The target is carbon monoxide dehydrogenase subunit G from Alphaproteobacteria.

Target sequence: MELKGTRVIAAPRAAVWAALNDPDVLKACIPGCESLEGSPEEGFAATVTQKVGPVKATFKGQVTLEDVVEGESYKLVGEGKGGAAGFAKGGAAVKLTDVDEGTQLDYDAEAKVGGKLAQLGSRVIGGFAKSTADKFFDRFQKVVEGVDEAGAEATLEKPPEEKKSWLKRITG

Starting minibinder: QNHYSSLTAIMLKLLRIAVFLPLAVAVLSEMLEEEGGEEPTEEAIEFEESFKEFMASTFGEENGVDVEIEIEFEEDQ

All structures here, and all judgments of whether a change strengthens, weakens or preserves binding, are computed rather than measured.

What happens when the binder receives F59→H and E61→Y? Its F59, in helix 2, rests against the target's own F59, while loop residue E61 has no lasting contact. The calculation disfavors this mutant and finds no reliable pose for it. Histidine may be too polar for that aromatic contact, though the two replacements cannot be separated.

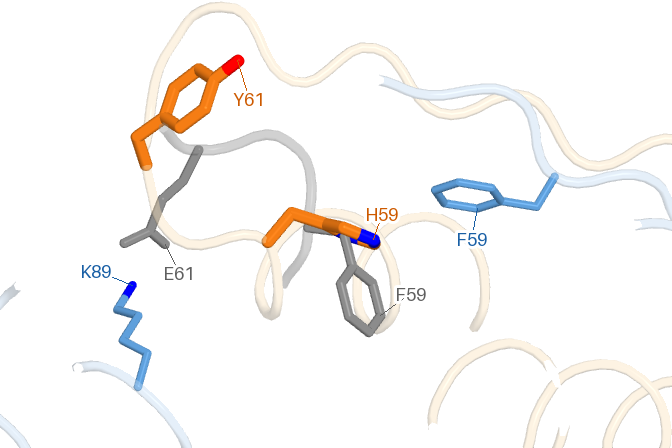
F59→H and E61→Y overlaid on the earlier pose, with old side chains gray, new ones orange, and target F59 and K89 blue. These views use one predicted model apiece and draw its polar contacts as dashes; the description keeps to bonds found in a majority of the models.

How does the binder fare with F51→Y, I71→S and Q77→M? F51 in helix 2 touches target L117, strand residue I71 grazes target V55, K56 and A57, and Q77 has no regular partner. The predicted effect is negative, and the pose becomes uncertain. Adding hydroxyl groups at two nonpolar positions is a plausible cause.

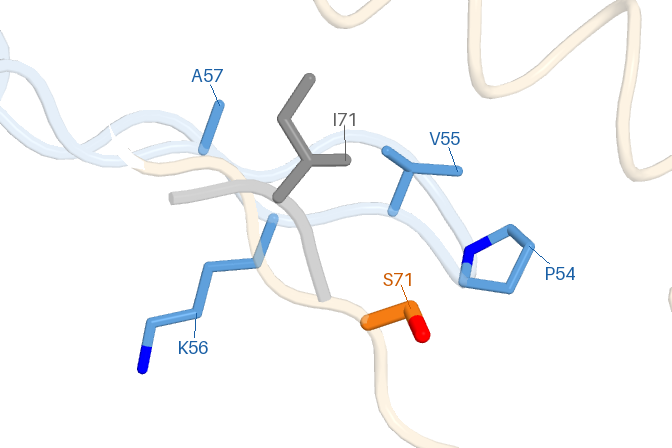
I71→S overlaid on the earlier pose, beside target P54, V55, K56 and A57.

What does P22→K do in helix 1, where the proline meets target Q50 and F128? The calculation favors it, and this mutant becomes the current lead. Lysine keeps both contacts and adds target V52, while neighboring binder L23 reaches target L117 and G121. Removing proline probably allows a more regular helix, and lysine's long carbon chain can lie against nonpolar surface.

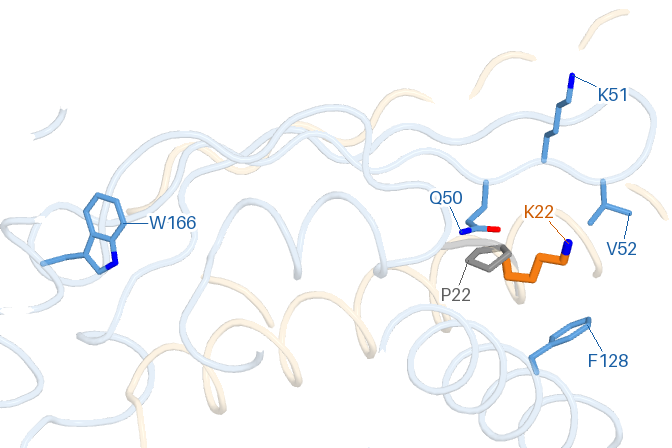
P22→K near target Q50, V52 and F128.

What comes of combining L7→M, R16→G and N63→L? In helix 1, L7 sits among target N21, D22, L26, P40 and F44, and R16 hydrogen-bonds to the backbone of target E110; loop residue N63 pairs its backbone with target Q62. Predicted binding is about the same, so the lead stays. Methionine fills much the same pocket, while G16 and L63 lose their contacts, suggesting those hydrogen bonds are dispensable.

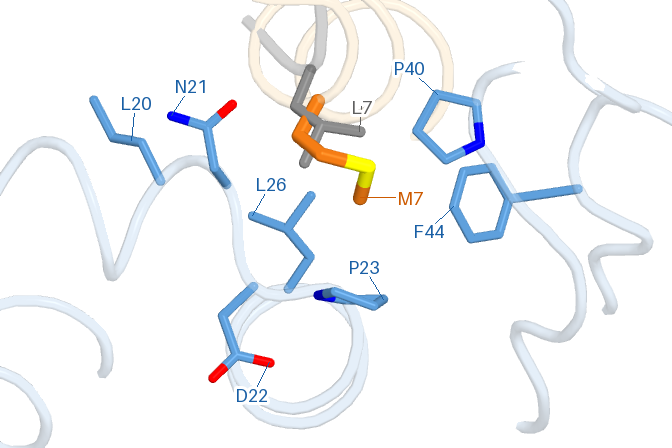
L7→M among target N21, L26, P40 and F44.

Does V19→L matter, at a helix 1 site touching target F128, A129 and T132? The predicted effect is neutral, and valine stays. Leucine keeps the first two partners but loses T132, so its extra carbon seems to add little.

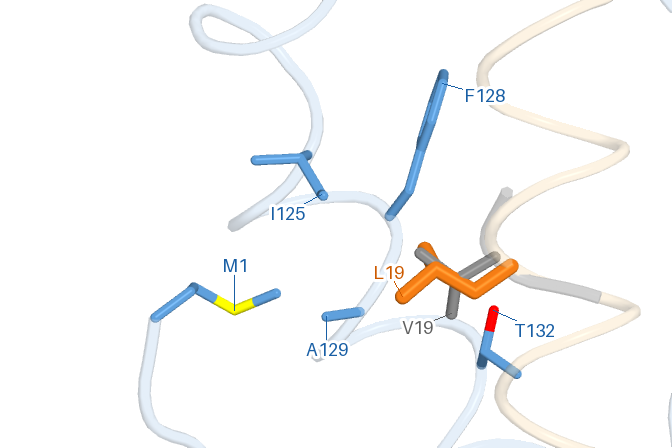
V19→L facing target F128, A129 and T132.

What about S57→N, at a helix 2 site with no lasting contact, together with N63→L beside target Q62? The calculation sees little difference, and neither is kept. N57 reaches target K81, while L63 touches Q62 without the backbone hydrogen bond. Both contacts may be peripheral.

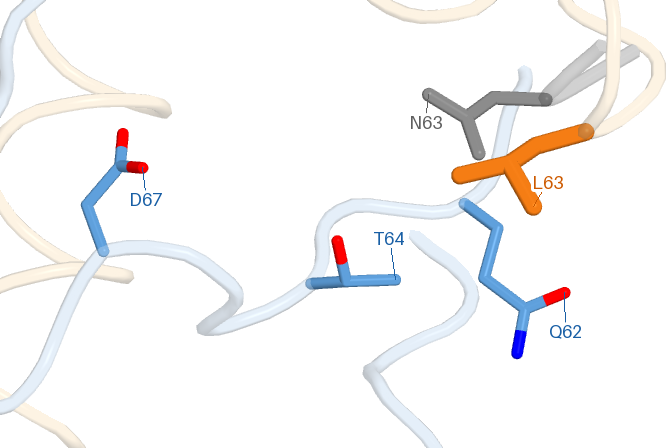
N63→L near target Q62, T64 and D67.

How do S29→T and E62→D affect the lead? S29 in helix 1 touches target V52 and hydrogen-bonds to its backbone, whereas loop residue E62 has no regular partner. The prediction hardly moves, and the lead stands. Threonine preserves the hydrogen bond and aspartate remains unengaged, as might be expected of such conservative replacements.

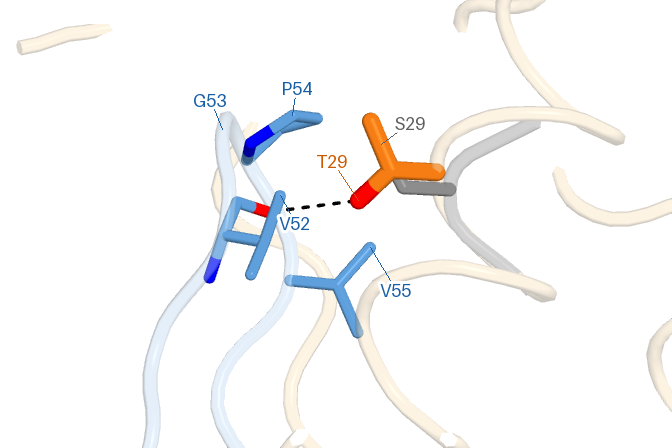
S29→T beside target V52, G53, P54 and V55.

What if N63→G alone removes the side chain that lies against target Q62? The result is a predicted tie, so asparagine remains. Glycine loses Q62 and only brushes target D67, but binder E68 gains a backbone bond with target K60, which may compensate.

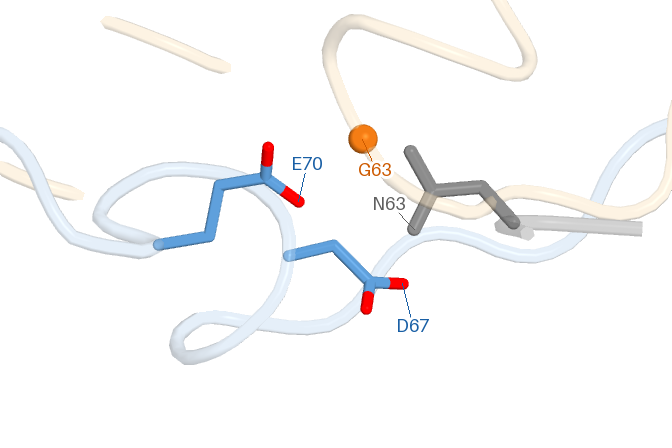
N63→G near target D67 and E70, with the old binder overlaid on the new pose.

What follows from I17→M and I69→E? I17 in helix 1 lies against target V48 and F59, and strand residue I69 against target A57. The calculation strongly disfavors the pair, leaving no dependable pose. A charge against nonpolar surface is probably costly, and methionine may fit less snugly than isoleucine, but either could be responsible.

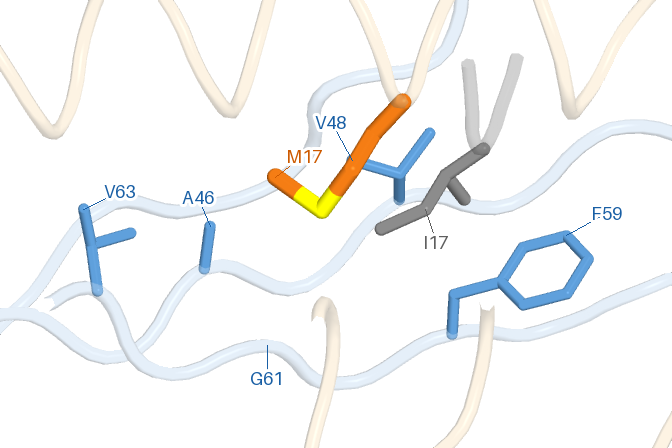
I17→M near target V48, F59 and V63.

How does the target receive three phenylalanines, L21→F, L23→F and D66→F? In helix 1, L21 touches target V48, Q50, A57 and F59, and L23 touches target L117, G121, I125 and F128; strand residue D66 pairs its backbone with target K60. The predicted effect is negative. F21 trades target V48 for T58, F23 trades target G121 for V124, and F66 keeps the backbone bond. Binder I17 and V27 also lose contacts, suggesting that the rings crowd the helix.

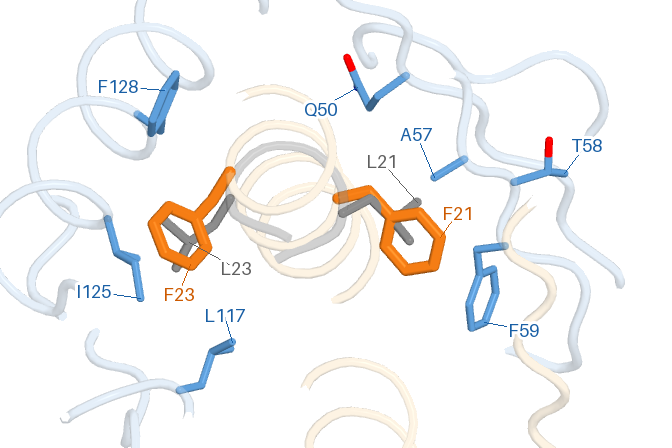
L21→F and L23→F among target Q50, F59, L117 and F128.

Does anything change with Y4→M, where the binder's opening loop leans on target W17? Computed binding holds level, and tyrosine is retained. Methionine touches target E72 instead, so the aromatic pairing appears inessential.

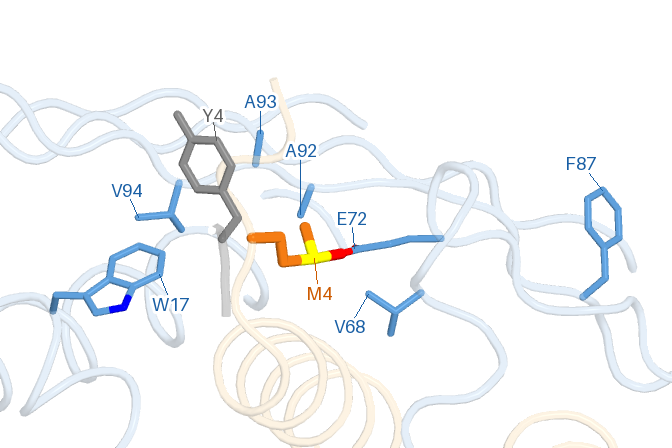
Y4→M with target W17 and E72.

Does lengthening the amide beside target Q62, through N63→Q, make a difference? The calculation has no real preference, and the lead is unchanged. Glutamine makes no lasting contact, while the backbone bond to target K60 passes from binder D66 to E68. This stretch seems to tolerate more than one arrangement.

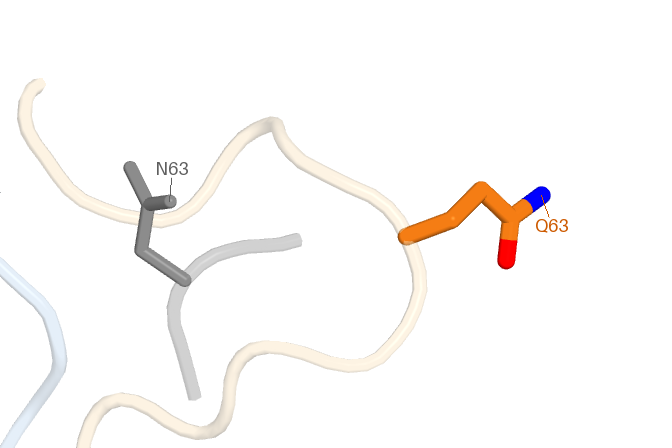
N63→Q, with the old binder overlaid on the new pose and no target residue close enough to draw.

What is the joint effect of L7→M, V25→A and D66→N? L7 occupies the pocket around target L26 and F44, V25 in helix 1 touches target Q50 through V52 and V55 through A57, and D66 pairs with target K60. This mutant is favored by the calculation, and all three replacements join K22 in the current lead. M7 exchanges target D22 for P23, A25 keeps only target V52 and V55, and N66 preserves the backbone bond. Binder A26 now reaches V52, hinting that a smaller neighbor lets the helix settle closer, although no single replacement can be credited.

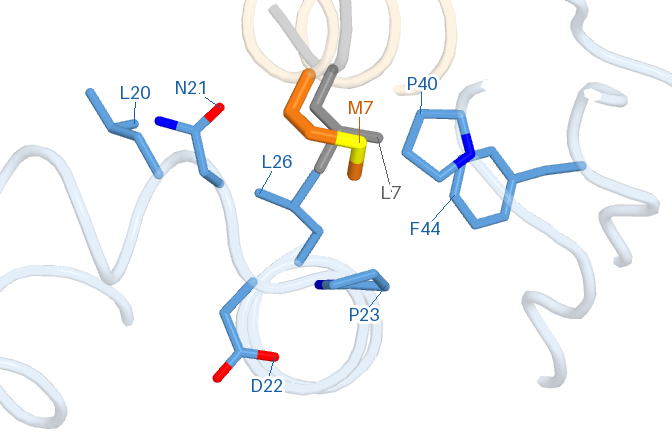
L7→M beside target D22, P23, L26 and F44.

Where does F54→M leave the design, given that this helix 2 ring touches target V113 and L117? Its predicted effect is negative. Methionine holds L117 but loses V113, probably because a slender chain covers less of the patch than a ring.

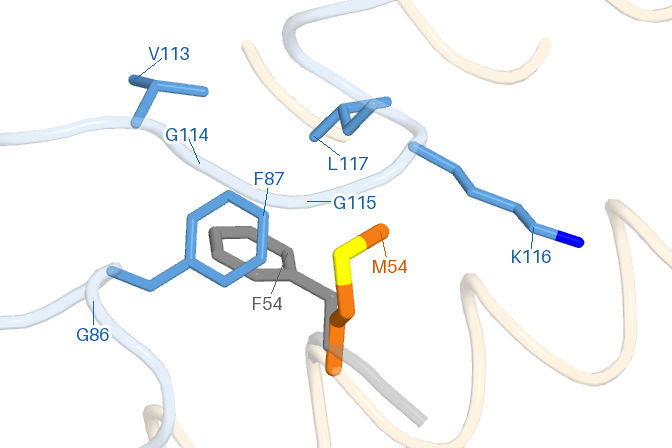
F54→M near target V113 and L117.

What do F20→Y and S50→D bring? F20 in helix 1 contacts target M1, V113 and L117, and S50 in helix 2 contacts target K116. The predicted effect is positive, and both enter the current lead. Tyrosine retains the ring's contacts and hydrogen-bonds to the backbone of target K112; aspartate adds target G115 and a hydrogen bond to the K116 backbone. Binder Q1 and H3 also form backbone bonds with target L96 and V94. Adding polar bonds while preserving packing probably helps, though each replacement's share is unknown.

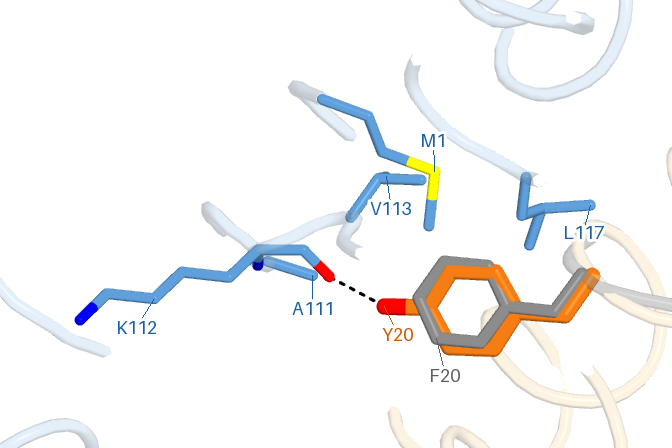
F20→Y with target M1, K112, V113 and L117.

How does F54→M behave in this new setting, where the ring touches target V113, G114 and L117? Again the calculation disfavors it. Only the L117 contact survives, reinforcing the inference that this patch needs a broad side chain.

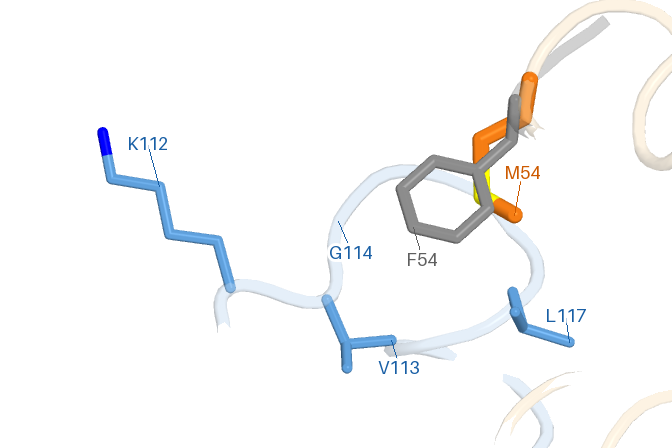
F54→M beside target V113, G114 and L117.

What results from A18→T, T58→M and E62→K? A18 in helix 1 lightly brushes target P31, V48, Q50 and T132, while T58 in helix 2 and loop residue E62 lack regular partners. The combination has a negative predicted effect. T18 presses on target P31, Q50 and T132, M58 reaches target E79, G80 and A88, and K62 stays free. Binder Q1 and H3 lose their backbone bonds, so the added bulk may shift the binder.

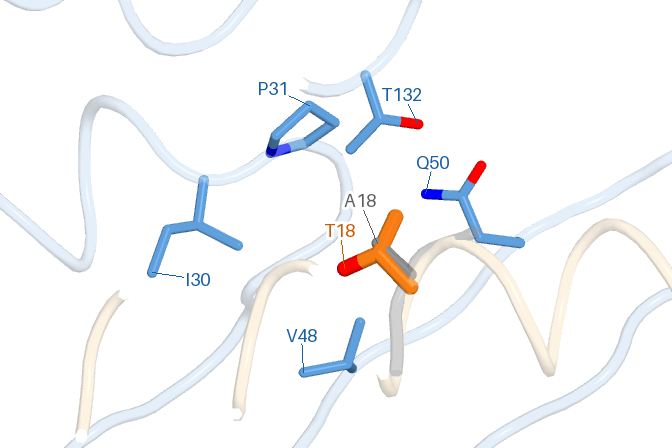
A18→T among target P31, Q50 and T132.

What if F54→M, at the target's V113, G114 and L117 patch, is paired with T58→M at the unengaged site a turn away? The mutant is disfavored by the calculation. M54 moves to target G80, K81 and A88, M58 meets target E79, G80 and A88, and binder Q1 and H3 again lose their backbone bonds. The new contacts apparently fail to repay those abandoned.

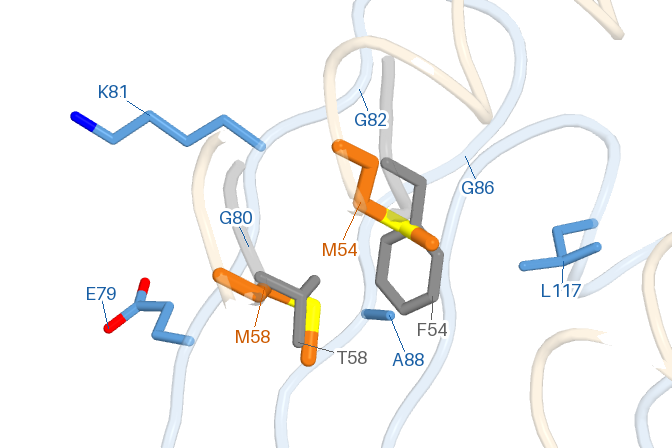
F54→M and T58→M near target E79, G80, K81 and A88.

The best design overall carries L7→M, F20→Y, P22→K, V25→A, S50→D and D66→N. The calculation strongly favors it over the start and models its interface with confidence.

Final sequence: QNHYSSMTAIMLKLLRIAVYLKLAAAVLSEMLEEEGGEEPTEEAIEFEEDFKEFMASTFGEENGVNVEIEIEFEEDQ

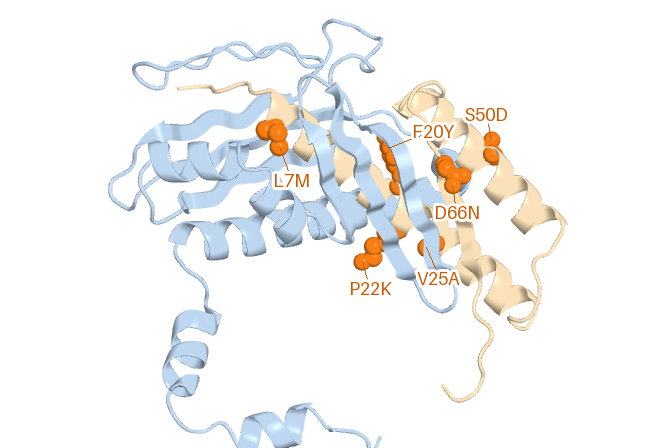
The final complex, with the target pale blue, the binder pale orange, and side chains that differ from the start as orange spheres.

For this target, the predictions favor a largely hydrophobic helix 1, supported by helix 2 and by a strand pairing with the target backbone from K56 to K60. In the binder, they prefer branched aliphatic side chains at 17, 21, 23 and 69, lysine over proline at 22, and phenylalanine at 51, 54 and 59. Favored designs also accommodate methionine at 7 and alanine at 18 and 25, with tyrosine at 20 and aspartate at 50 bonding to the target backbone. Of these preferences, only those at 22 and 54 rest on isolated replacements. Binder positions 4 and 63 appear tolerant. The predictions argue against adding charge or polarity at nonpolar contacts without a bonding partner, crowding helix 1, and trading the target's V113 and L117 patch for contacts around its G80.